# Reading the interface between an antibody Fv and MazF2

The starting design is an Fv that sits across a loop and a neighbouring helix of the probable endoribonuclease MazF2 from Mycobacterium tuberculosis.

Target sequence: MRRGELWFAATPGGDRPVLVLTRDPVADRIGAVVVVALTRTRRGLVSELELTAVENRVPSDCVVNFDNIHTLPRTAFRRRITRLSPARLHEACQTLRASTGC

Starting design: VH: EVQLLESGGGLVQPGGSLRLSCAASGFKLSEYSMSWVRQAPGKGLEWVSSIESSGGSTYYADSVKGRFTISRDNSKNTLYLQMNSLRAEDTAVYYCARTPPPSGSSSWALEVWGQGTTVTVSS VL: QAVLTQPASLSASPGASASLTCTLRSGISAELYRFYWYQQKPGSPPQYLLRYFPGYPKQQGSGVPSRFSGSKDASANAGILLISGLQSEDEADYYCMILYNDKRVFGGGTKLTVL

A model of the two together, with the target as the first chain:
Amino acid sequence: MRRGELWFAATPGGDRPVLVLTRDPVADRIGAVVVVALTRTRRGLVSELELTAVENRVPSDCVVNFDNIHTLPRTAFRRRITRLSPARLHEACQTLRASTGC
Amino acid sequence: EVQLLESGGGLVQPGGSLRLSCAASGFKLSEYSMSWVRQAPGKGLEWVSSIESSGGSTYYADSVKGRFTISRDNSKNTLYLQMNSLRAEDTAVYYCARTPPPSGSSSWALEVWGQGTTVTVSS
Amino acid sequence: QAVLTQPASLSASPGASASLTCTLRSGISAELYRFYWYQQKPGSPPQYLLRYFPGYPKQQGSGVPSRFSGSKDASANAGILLISGLQSEDEADYYCMILYNDKRVFGGGTKLTVL
């Protein structure tokens, strides 16, 4: 898996889409990969990045929920869905900064 | 050119019904979140309803919930608002609006607006 | 209690700056929400101006001048629209909006007069 890809993966909260954040090329070599879960509920928070189902080939419109960050082993990744564009990945990074206070 | 054109407004008595249409051109309506926003004469903007691009989720303001239904027909590239049990306070200009492109900076903004259609609920 | 409150009117001189506030109701923190801003001139539909999102360089809607900018004021629990170098065409109604639990919520609007 590579940074900016969406994968269907096993998380502690169940199987769901996740966004890979671990930097390239490290994401394919490290034992634990940093991901952010996608959720359907939209609270409207600064920690949320909206994704559309059509553009991003996800099952439904959803948000990348940066209050829901995990580290997952590479064996948790089941199948690749798509990869965010560079502009969308940049927006994801800004959302992470807002969420964490960095 | 991206355009939204509302129609179906008019004069109706309290308790009556109207169906508003919003014809979209220059983009596929099915790919965007769409909203209805109204503005009573001399008043501010009030969000009424939204429908998501996936065609699943719909959302309503508390003031219209149970009376209004948002829908779309992707084959006609048209958004609808079915308004039932109309009240005097529903008198407004009704705008349809579209979010930014899905491939850009995604947001909940309402970027593209129609010119509006007027609904008057009066005895 | 309205979720968002805006002053009904504001006046400022040409060339000056105007600071338009959008205050969240007590119990809802402005630090947690994105603020979206719209301009509406008489007889016209609203026009999207911008959203405030710290650190992201492109905040403006299409064709919106860079003299329009957004920020937040944590001590006032408010989103801020700043218009610098005021011009006569900036005279309009201005609305803020947030997404709040799957609903879009507008403020009551501020009429800006440029004298």

All structures and binding outcomes here are computer predictions, not measurements. Numbering is sequential along each chain. Binder residues carry VH or VL, and all others belong to the target.

VL follows the loop from Arg42 to Val46, hydrogen bonding to its backbone, and reaches the helix at Glu91 and Gln94. VH covers Glu50, Thr52 and Asp61, and both chains form salt bridges with Arg42. Each design is built on the best so far, the incumbent, and compared with it.

## Around Glu50 and the Arg42 loop

The first swap is tyrosine in place of VH Trp108, which lies against Gly44 and Glu50 and hydrogen bonds to the latter. Predicted affinity holds steady, so tryptophan stays. The tyrosine loses that bond but touches Arg42 and Glu50, apparently an even trade.

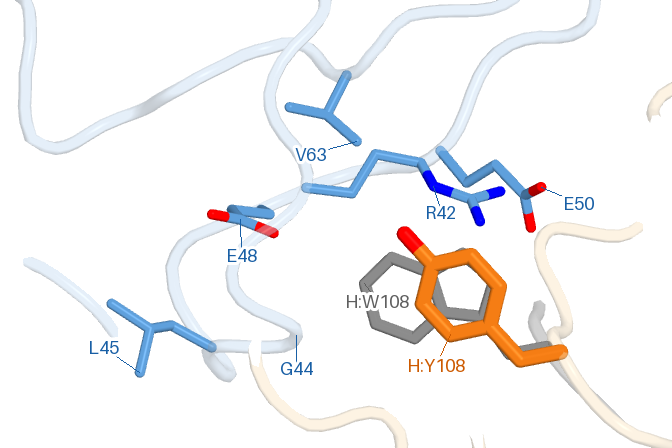
Tyrosine (orange) in place of VH Trp108 (gray), with target residues including Arg42, Gly44 and Glu50 in blue. Only one of the repeated predictions is pictured each time, with dashes for its possible hydrogen bonds; the text counts only contacts that most of the models share.

Next, that swap is combined with alanine in place of VL Phe53, which rests on Gln94, and leucine in place of VL Tyr100, which grazes Arg43. This design is a better predicted binder and becomes the incumbent. VH Tyr108 meets Glu50, the new VL side chains make little contact, and VL Tyr56 gains a hydrogen bond to the Val46 backbone. Removing the phenyl ring may let that neighbour settle, though neither VL swap is isolated.

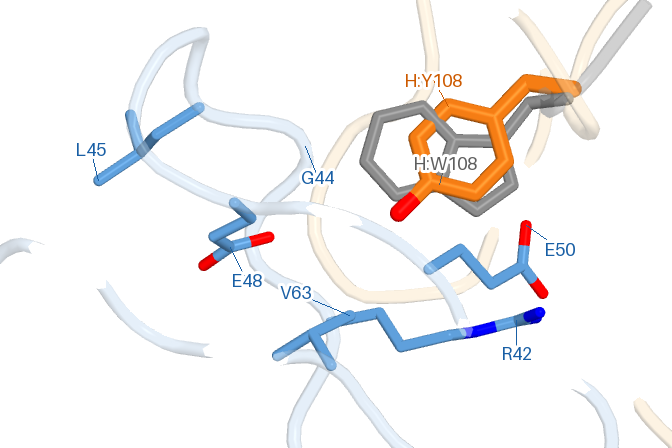
Tyrosine in place of VH Trp108, near Arg42, Gly44 and Glu50.

Phenylalanine now goes in place of VL Arg34, which touches Val46 and hydrogen bonds to the backbone of Leu45, Val46 and Glu48. With it come tyrosine in place of VL Leu100, at the edge of Arg43, and arginine in place of VL Asp102, a salt-bridge and backbone partner of Arg42. The prediction is about level, and nothing is kept. VL Phe34 retains the Val46 contact while VL Arg102 turns to Thr41. A new bond from VH Ser53 to Asp61 may help offset the lost polar contacts.

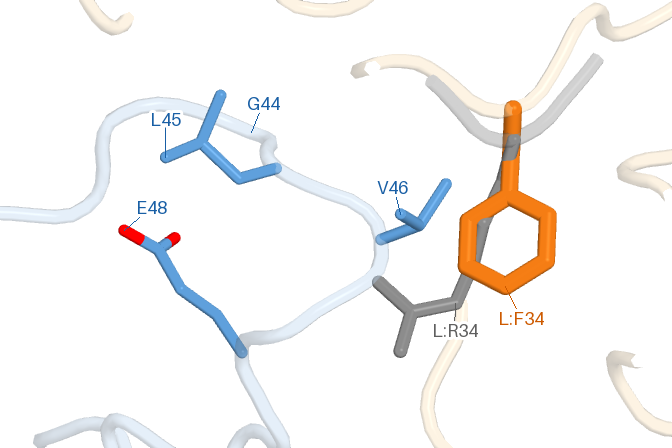
Phenylalanine in place of VL Arg34, beside Leu45, Val46 and Glu48.

## The helix and the acidic flank

Another design puts arginine in place of both VH Ser107, which brushes Glu50, and VL Leu32, which pairs with the Val46 backbone. It also has serine in place of VL Tyr56, which hydrogen bonds to Val46 and Thr95 and leans on Thr95 and Ala98. Expected binding is much the same, and the incumbent stands. VH Arg107 forms a salt bridge with Glu55 and VL Arg32 with Asp67, but each also approaches a target arginine, and VL Ser56 loses steady contact. Gains and losses plausibly cancel.

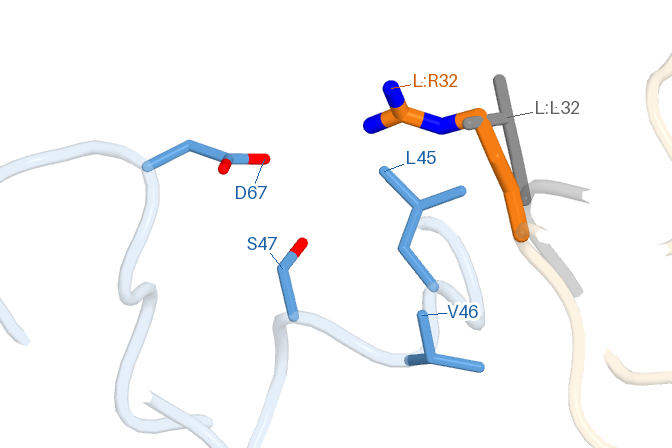
Arginine in place of VL Leu32, with Leu45, Val46 and Asp67.

What about leucine alone in place of VL Tyr56, that link between Val46 and the helix? Predicted affinity hardly moves, so tyrosine remains. Leucine settles against Gln94, which suggests that the tyrosine's hydrogen bonds are dispensable here.

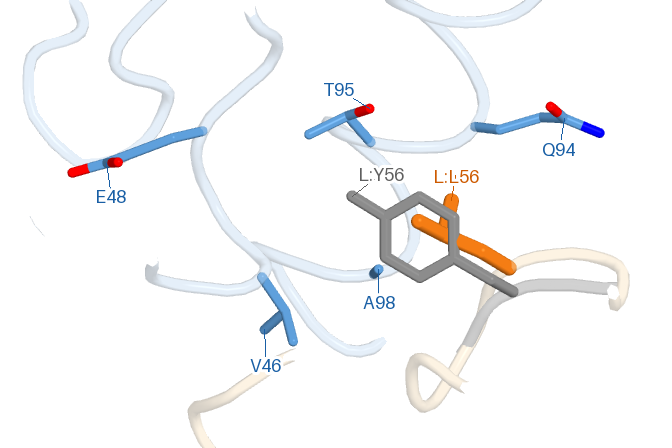
Leucine in place of VL Tyr56, near Val46, Gln94, Thr95 and Ala98.

The next design has isoleucine in place of VH Ser53, tyrosine in place of VH Pro102 and glutamate in place of VH Tyr108. The serine skims Thr52, Val54 and Asp61, the proline skims Glu55 and Arg88, and the old tyrosine rests on Glu50. It comes out far behind in the prediction and is dropped. No reliable binding geometry emerges, so there are no contacts to read. Repulsion between VH Glu108 and Glu50 is one suspect, and a CDR-H3 reshaped by losing proline is another.

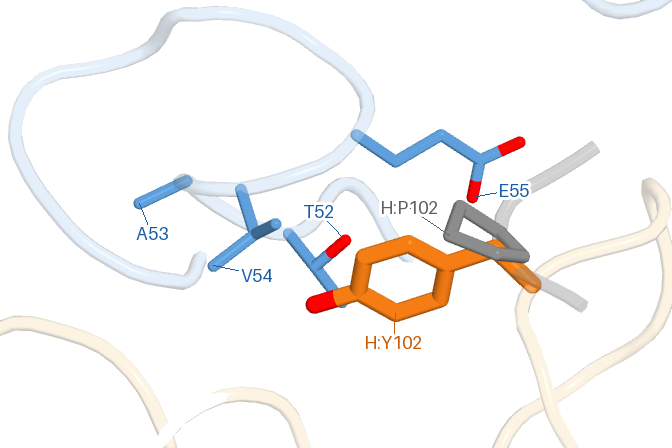
Tyrosine in place of VH Pro102, with Thr52, Val54 and Glu55.

## Val46 and the edges of the site

Isoleucine goes in place of VL Arg34, the hydrogen-bond donor to the backbone around Val46. The predicted result is a tie, leaving the incumbent unchanged. Isoleucine still touches Val46, so nonpolar contact seems to serve about as well as the arginine's bonds.

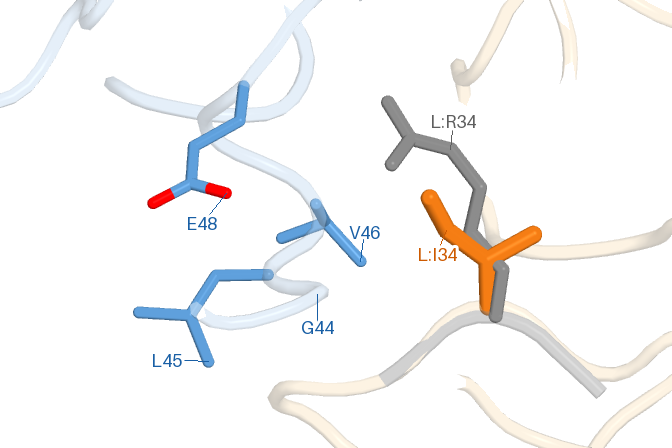
Isoleucine in place of VL Arg34, beside Leu45, Val46 and Glu48.

Aspartate in place of VL Gly55 adds a side chain where glycine only just reaches Gln94. It is expected to neither help nor hurt, and is set aside. The aspartate meets Ala98 while VL Tyr56 loses that contact and its bond to Val46, which may explain the lack of gain.

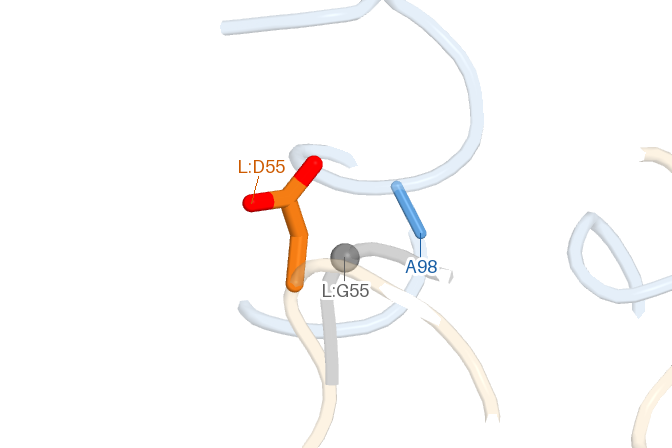
Aspartate in place of VL Gly55, next to Ala98.

Then comes aspartate in place of VH Glu52, which forms a salt bridge with Arg42 close to the acidic Glu50 and Asp61. Serine also goes in place of both VL Pro54, just within reach of Ala98, and VL Tyr56, on Val46, Thr95 and Ala98. Predicted affinity falls, and the swaps are discarded. The Fv shifts, VH Asp52 lies against Ser60 and Asp61 without the salt bridge, and VL Ser56 makes a backbone bond to Gln94. The shorter acid may fail to reach Arg42, although the serines could share the blame.

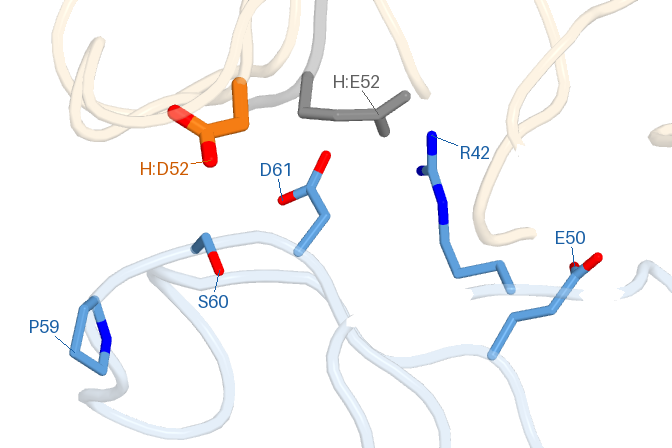
Aspartate in place of VH Glu52, among Arg42, Glu50, Ser60 and Asp61.

Tyrosine is tried in place of VL Arg34, which still contacts Val46 and the surrounding backbone. The swap is predicted to boost binding greatly, giving a new incumbent. The ring sits on Val46, while VH Pro102 gains contact with Thr52, and VH Ser106 touches Glu50 and adds a hydrogen bond to Glu91. Since isoleucine tied, as did phenylalanine alongside other swaps, losing the charge or covering Val46 seems insufficient. Tyrosine may seat the whole Fv better, but its own contacts do not explain so large a gain.

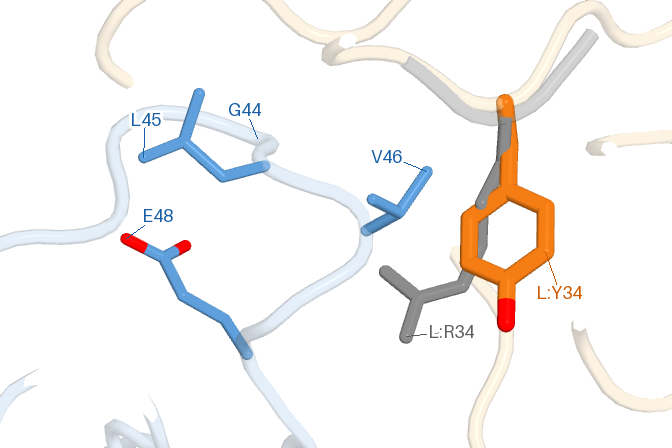
Tyrosine in place of VL Arg34, beside Leu45, Val46 and Glu48.

## Facing Arg42 and Arg43

Serine in place of VH Glu52, the salt-bridge partner of Arg42, is combined with arginine in place of VL Leu32 and aspartate in place of VL Asn101. Those VL residues pair with the backbone of Val46 and Arg43, respectively. The design is a slightly poorer predicted binder and is not adopted. VH Ser52 bonds to Asp61, VL Arg32 reaches Asp67, and VL Asp101 pairs with the backbone of Arg42 and Arg43. These contacts may not quite repay the lost salt bridge and the loosening at Glu50 and Glu91 by VH Tyr108 and VH Ser106.

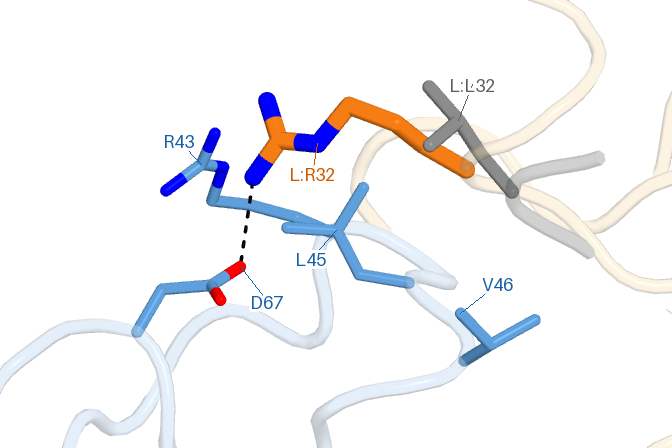
Arginine in place of VL Leu32, with Arg43, Leu45, Val46 and Asp67.

Arginine next goes in place of both VH Tyr108, which lies on Arg42 and Glu50, and VL Gly55, which brushes Ala98. Serine in place of VL Leu99, which covers Gly44, completes the design. Predicted affinity drops sharply, so the incumbent stays. VH Arg108 gains a salt bridge with Glu50 but sits near Arg42, VL Arg55 approaches Arg97, and VL Ser99 scarcely reaches the loop. Charge repulsion and lost packing are both plausible causes.

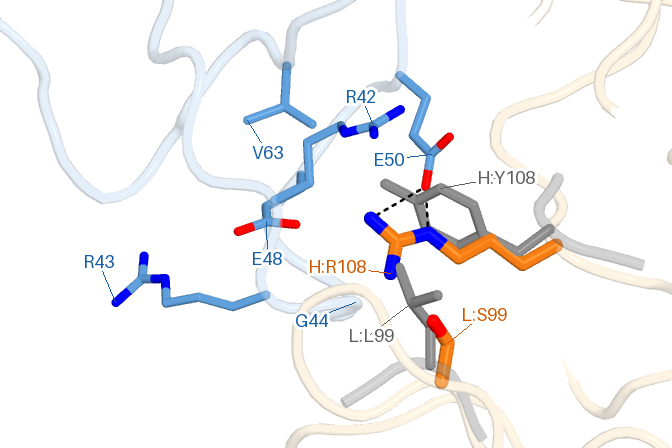
Arginine in place of VH Tyr108 and serine in place of VL Leu99, around Arg42, Gly44 and Glu50.

Arginine in place of VL Leu32 is now tested alone, where leucine touches Leu45 and pairs with the Val46 backbone. Computed binding is essentially unchanged, and leucine stays. Arginine preserves both contacts and bridges to Asp67, a benefit perhaps cancelled by nearby Arg43.

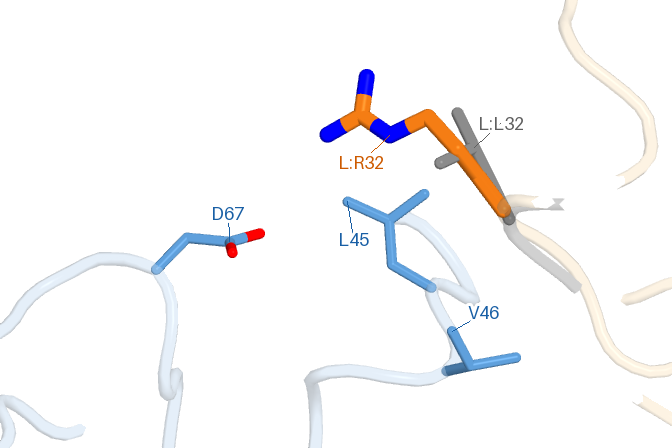
Arginine in place of VL Leu32, near Leu45, Val46 and Asp67.

Another design has arginine in place of VL Tyr34, which rests on Val46, tyrosine in place of VL Leu100, which grazes Arg43, and aspartate in place of VL Asn101, the backbone partner of Arg43. The combination is expected to hurt badly and is rejected. VL Arg34 recovers bonds to the Leu45 and Glu48 backbone, but VH Ser106 lets go of Glu91. Undoing the tyrosine swap probably accounts for much of the loss, though the other swaps may contribute.

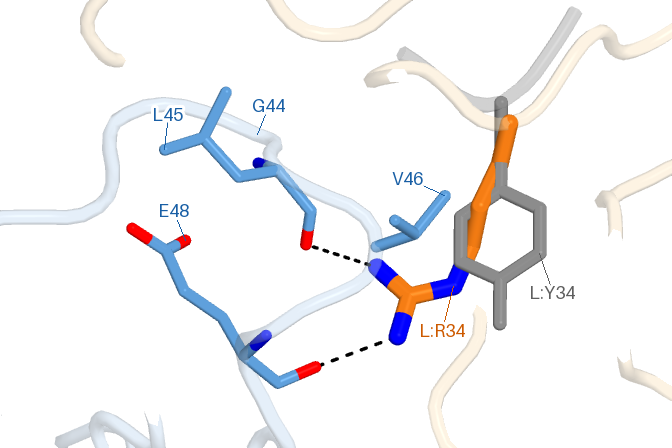
Arginine in place of VL Tyr34, beside Leu45, Val46 and Glu48.

Aspartate alone in place of VL Asn101 changes the charge at that backbone pairing with Arg43. This is predicted to diminish binding, so asparagine is retained. The pairing survives, yet VH Glu52 loses its salt bridge with Arg42 and VH Ser106 loses a bond to Glu91. The cost therefore looks indirect.

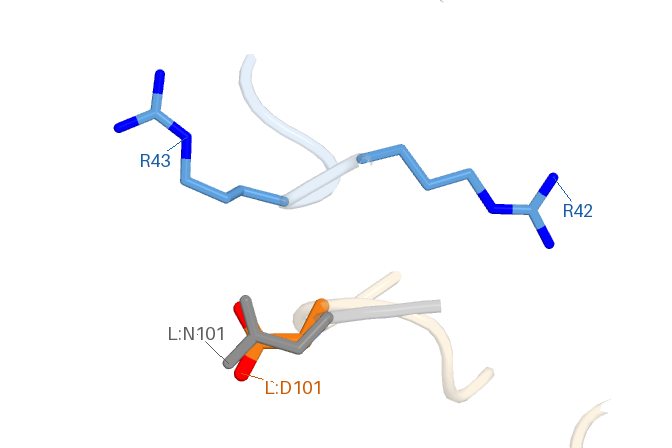
Aspartate in place of VL Asn101, with Arg42 and Arg43.

Arginine in place of VL Leu32 and aspartate in place of VL Gly55 return together, joined by phenylalanine in place of VL Leu99. The first leucine contacts Leu45 and Val46, the glycine skims Ala98, and the second leucine covers Gly44. This design comes out slightly ahead in the prediction and becomes the incumbent. VL Phe99 spans Arg42 and Gly44, VL Arg32 keeps the loop contacts without bridging to Asp67, and VL Asp55 hardly engages. The broader ring is a plausible contributor, but it is never tested alone.

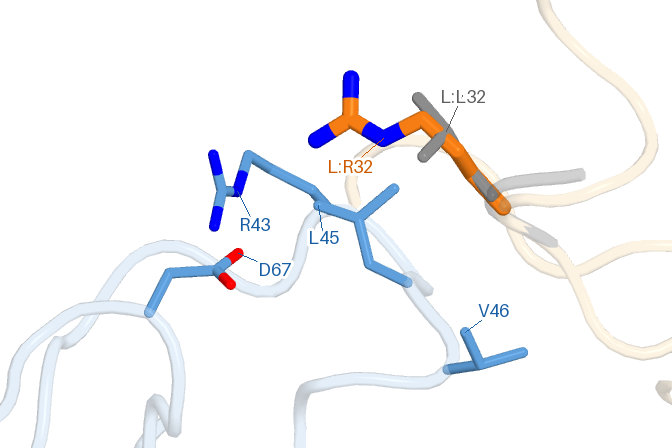
Arginine in place of VL Leu32, among Arg43, Leu45, Val46 and Asp67.

## The whole interface

That incumbent is the best design overall, with a confidently modelled interface and far better predicted binding than the start. It carries VH Tyr108 and VL Arg32, Tyr34, Ala53, Asp55, Phe99 and Leu100.

Final design: VH: EVQLLESGGGLVQPGGSLRLSCAASGFKLSEYSMSWVRQAPGKGLEWVSSIESSGGSTYYADSVKGRFTISRDNSKNTLYLQMNSLRAEDTAVYYCARTPPPSGSSSYALEVWGQGTTVTVSS VL: QAVLTQPASLSASPGASASLTCTLRSGISAERYYFYWYQQKPGSPPQYLLRYAPDYPKQQGSGVPSRFSGSKDASANAGILLISGLQSEDEADYYCMIFLNDKRVFGGGTKLTVL

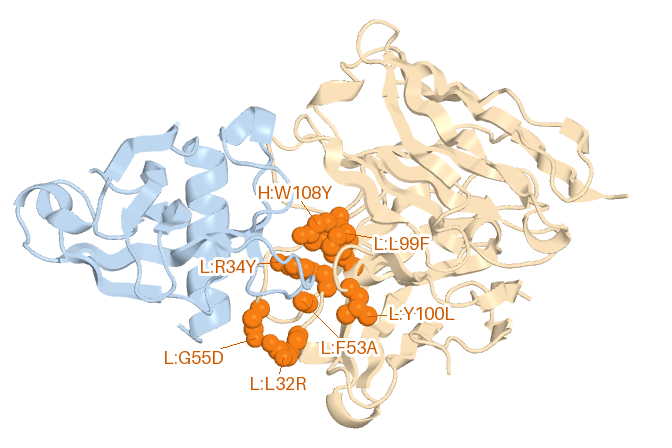
The final complex, with the target pale blue, the binder pale orange and side chains that differ from the start as orange spheres.

The predictions favor uncharged, largely aromatic cover along the target loop. Tyrosine at VL 34, against Val46, has the clearest support. Around it, VL Tyr33 covers Gly44 and Leu45, leucine or phenylalanine at VL 99 covers Gly44, and tyrosine or tryptophan at VH 108 meets Glu50. VL Tyr56 lies on the helix, although leucine is tolerated there.

Among polar residues, the predictions favor a glutamate at VH 52 that can reach Arg42 and a neutral asparagine at VL 101, with VH Ser106 linking Glu50 and Glu91. They argue against aspartate at VL 101 and, from combined swaps only, against either charge at VH 108 or smaller side chains at VH 52 and VL 99. Acids and arginines lie close together on this surface, so an added salt bridge often brings a like charge nearby and little predicted gain.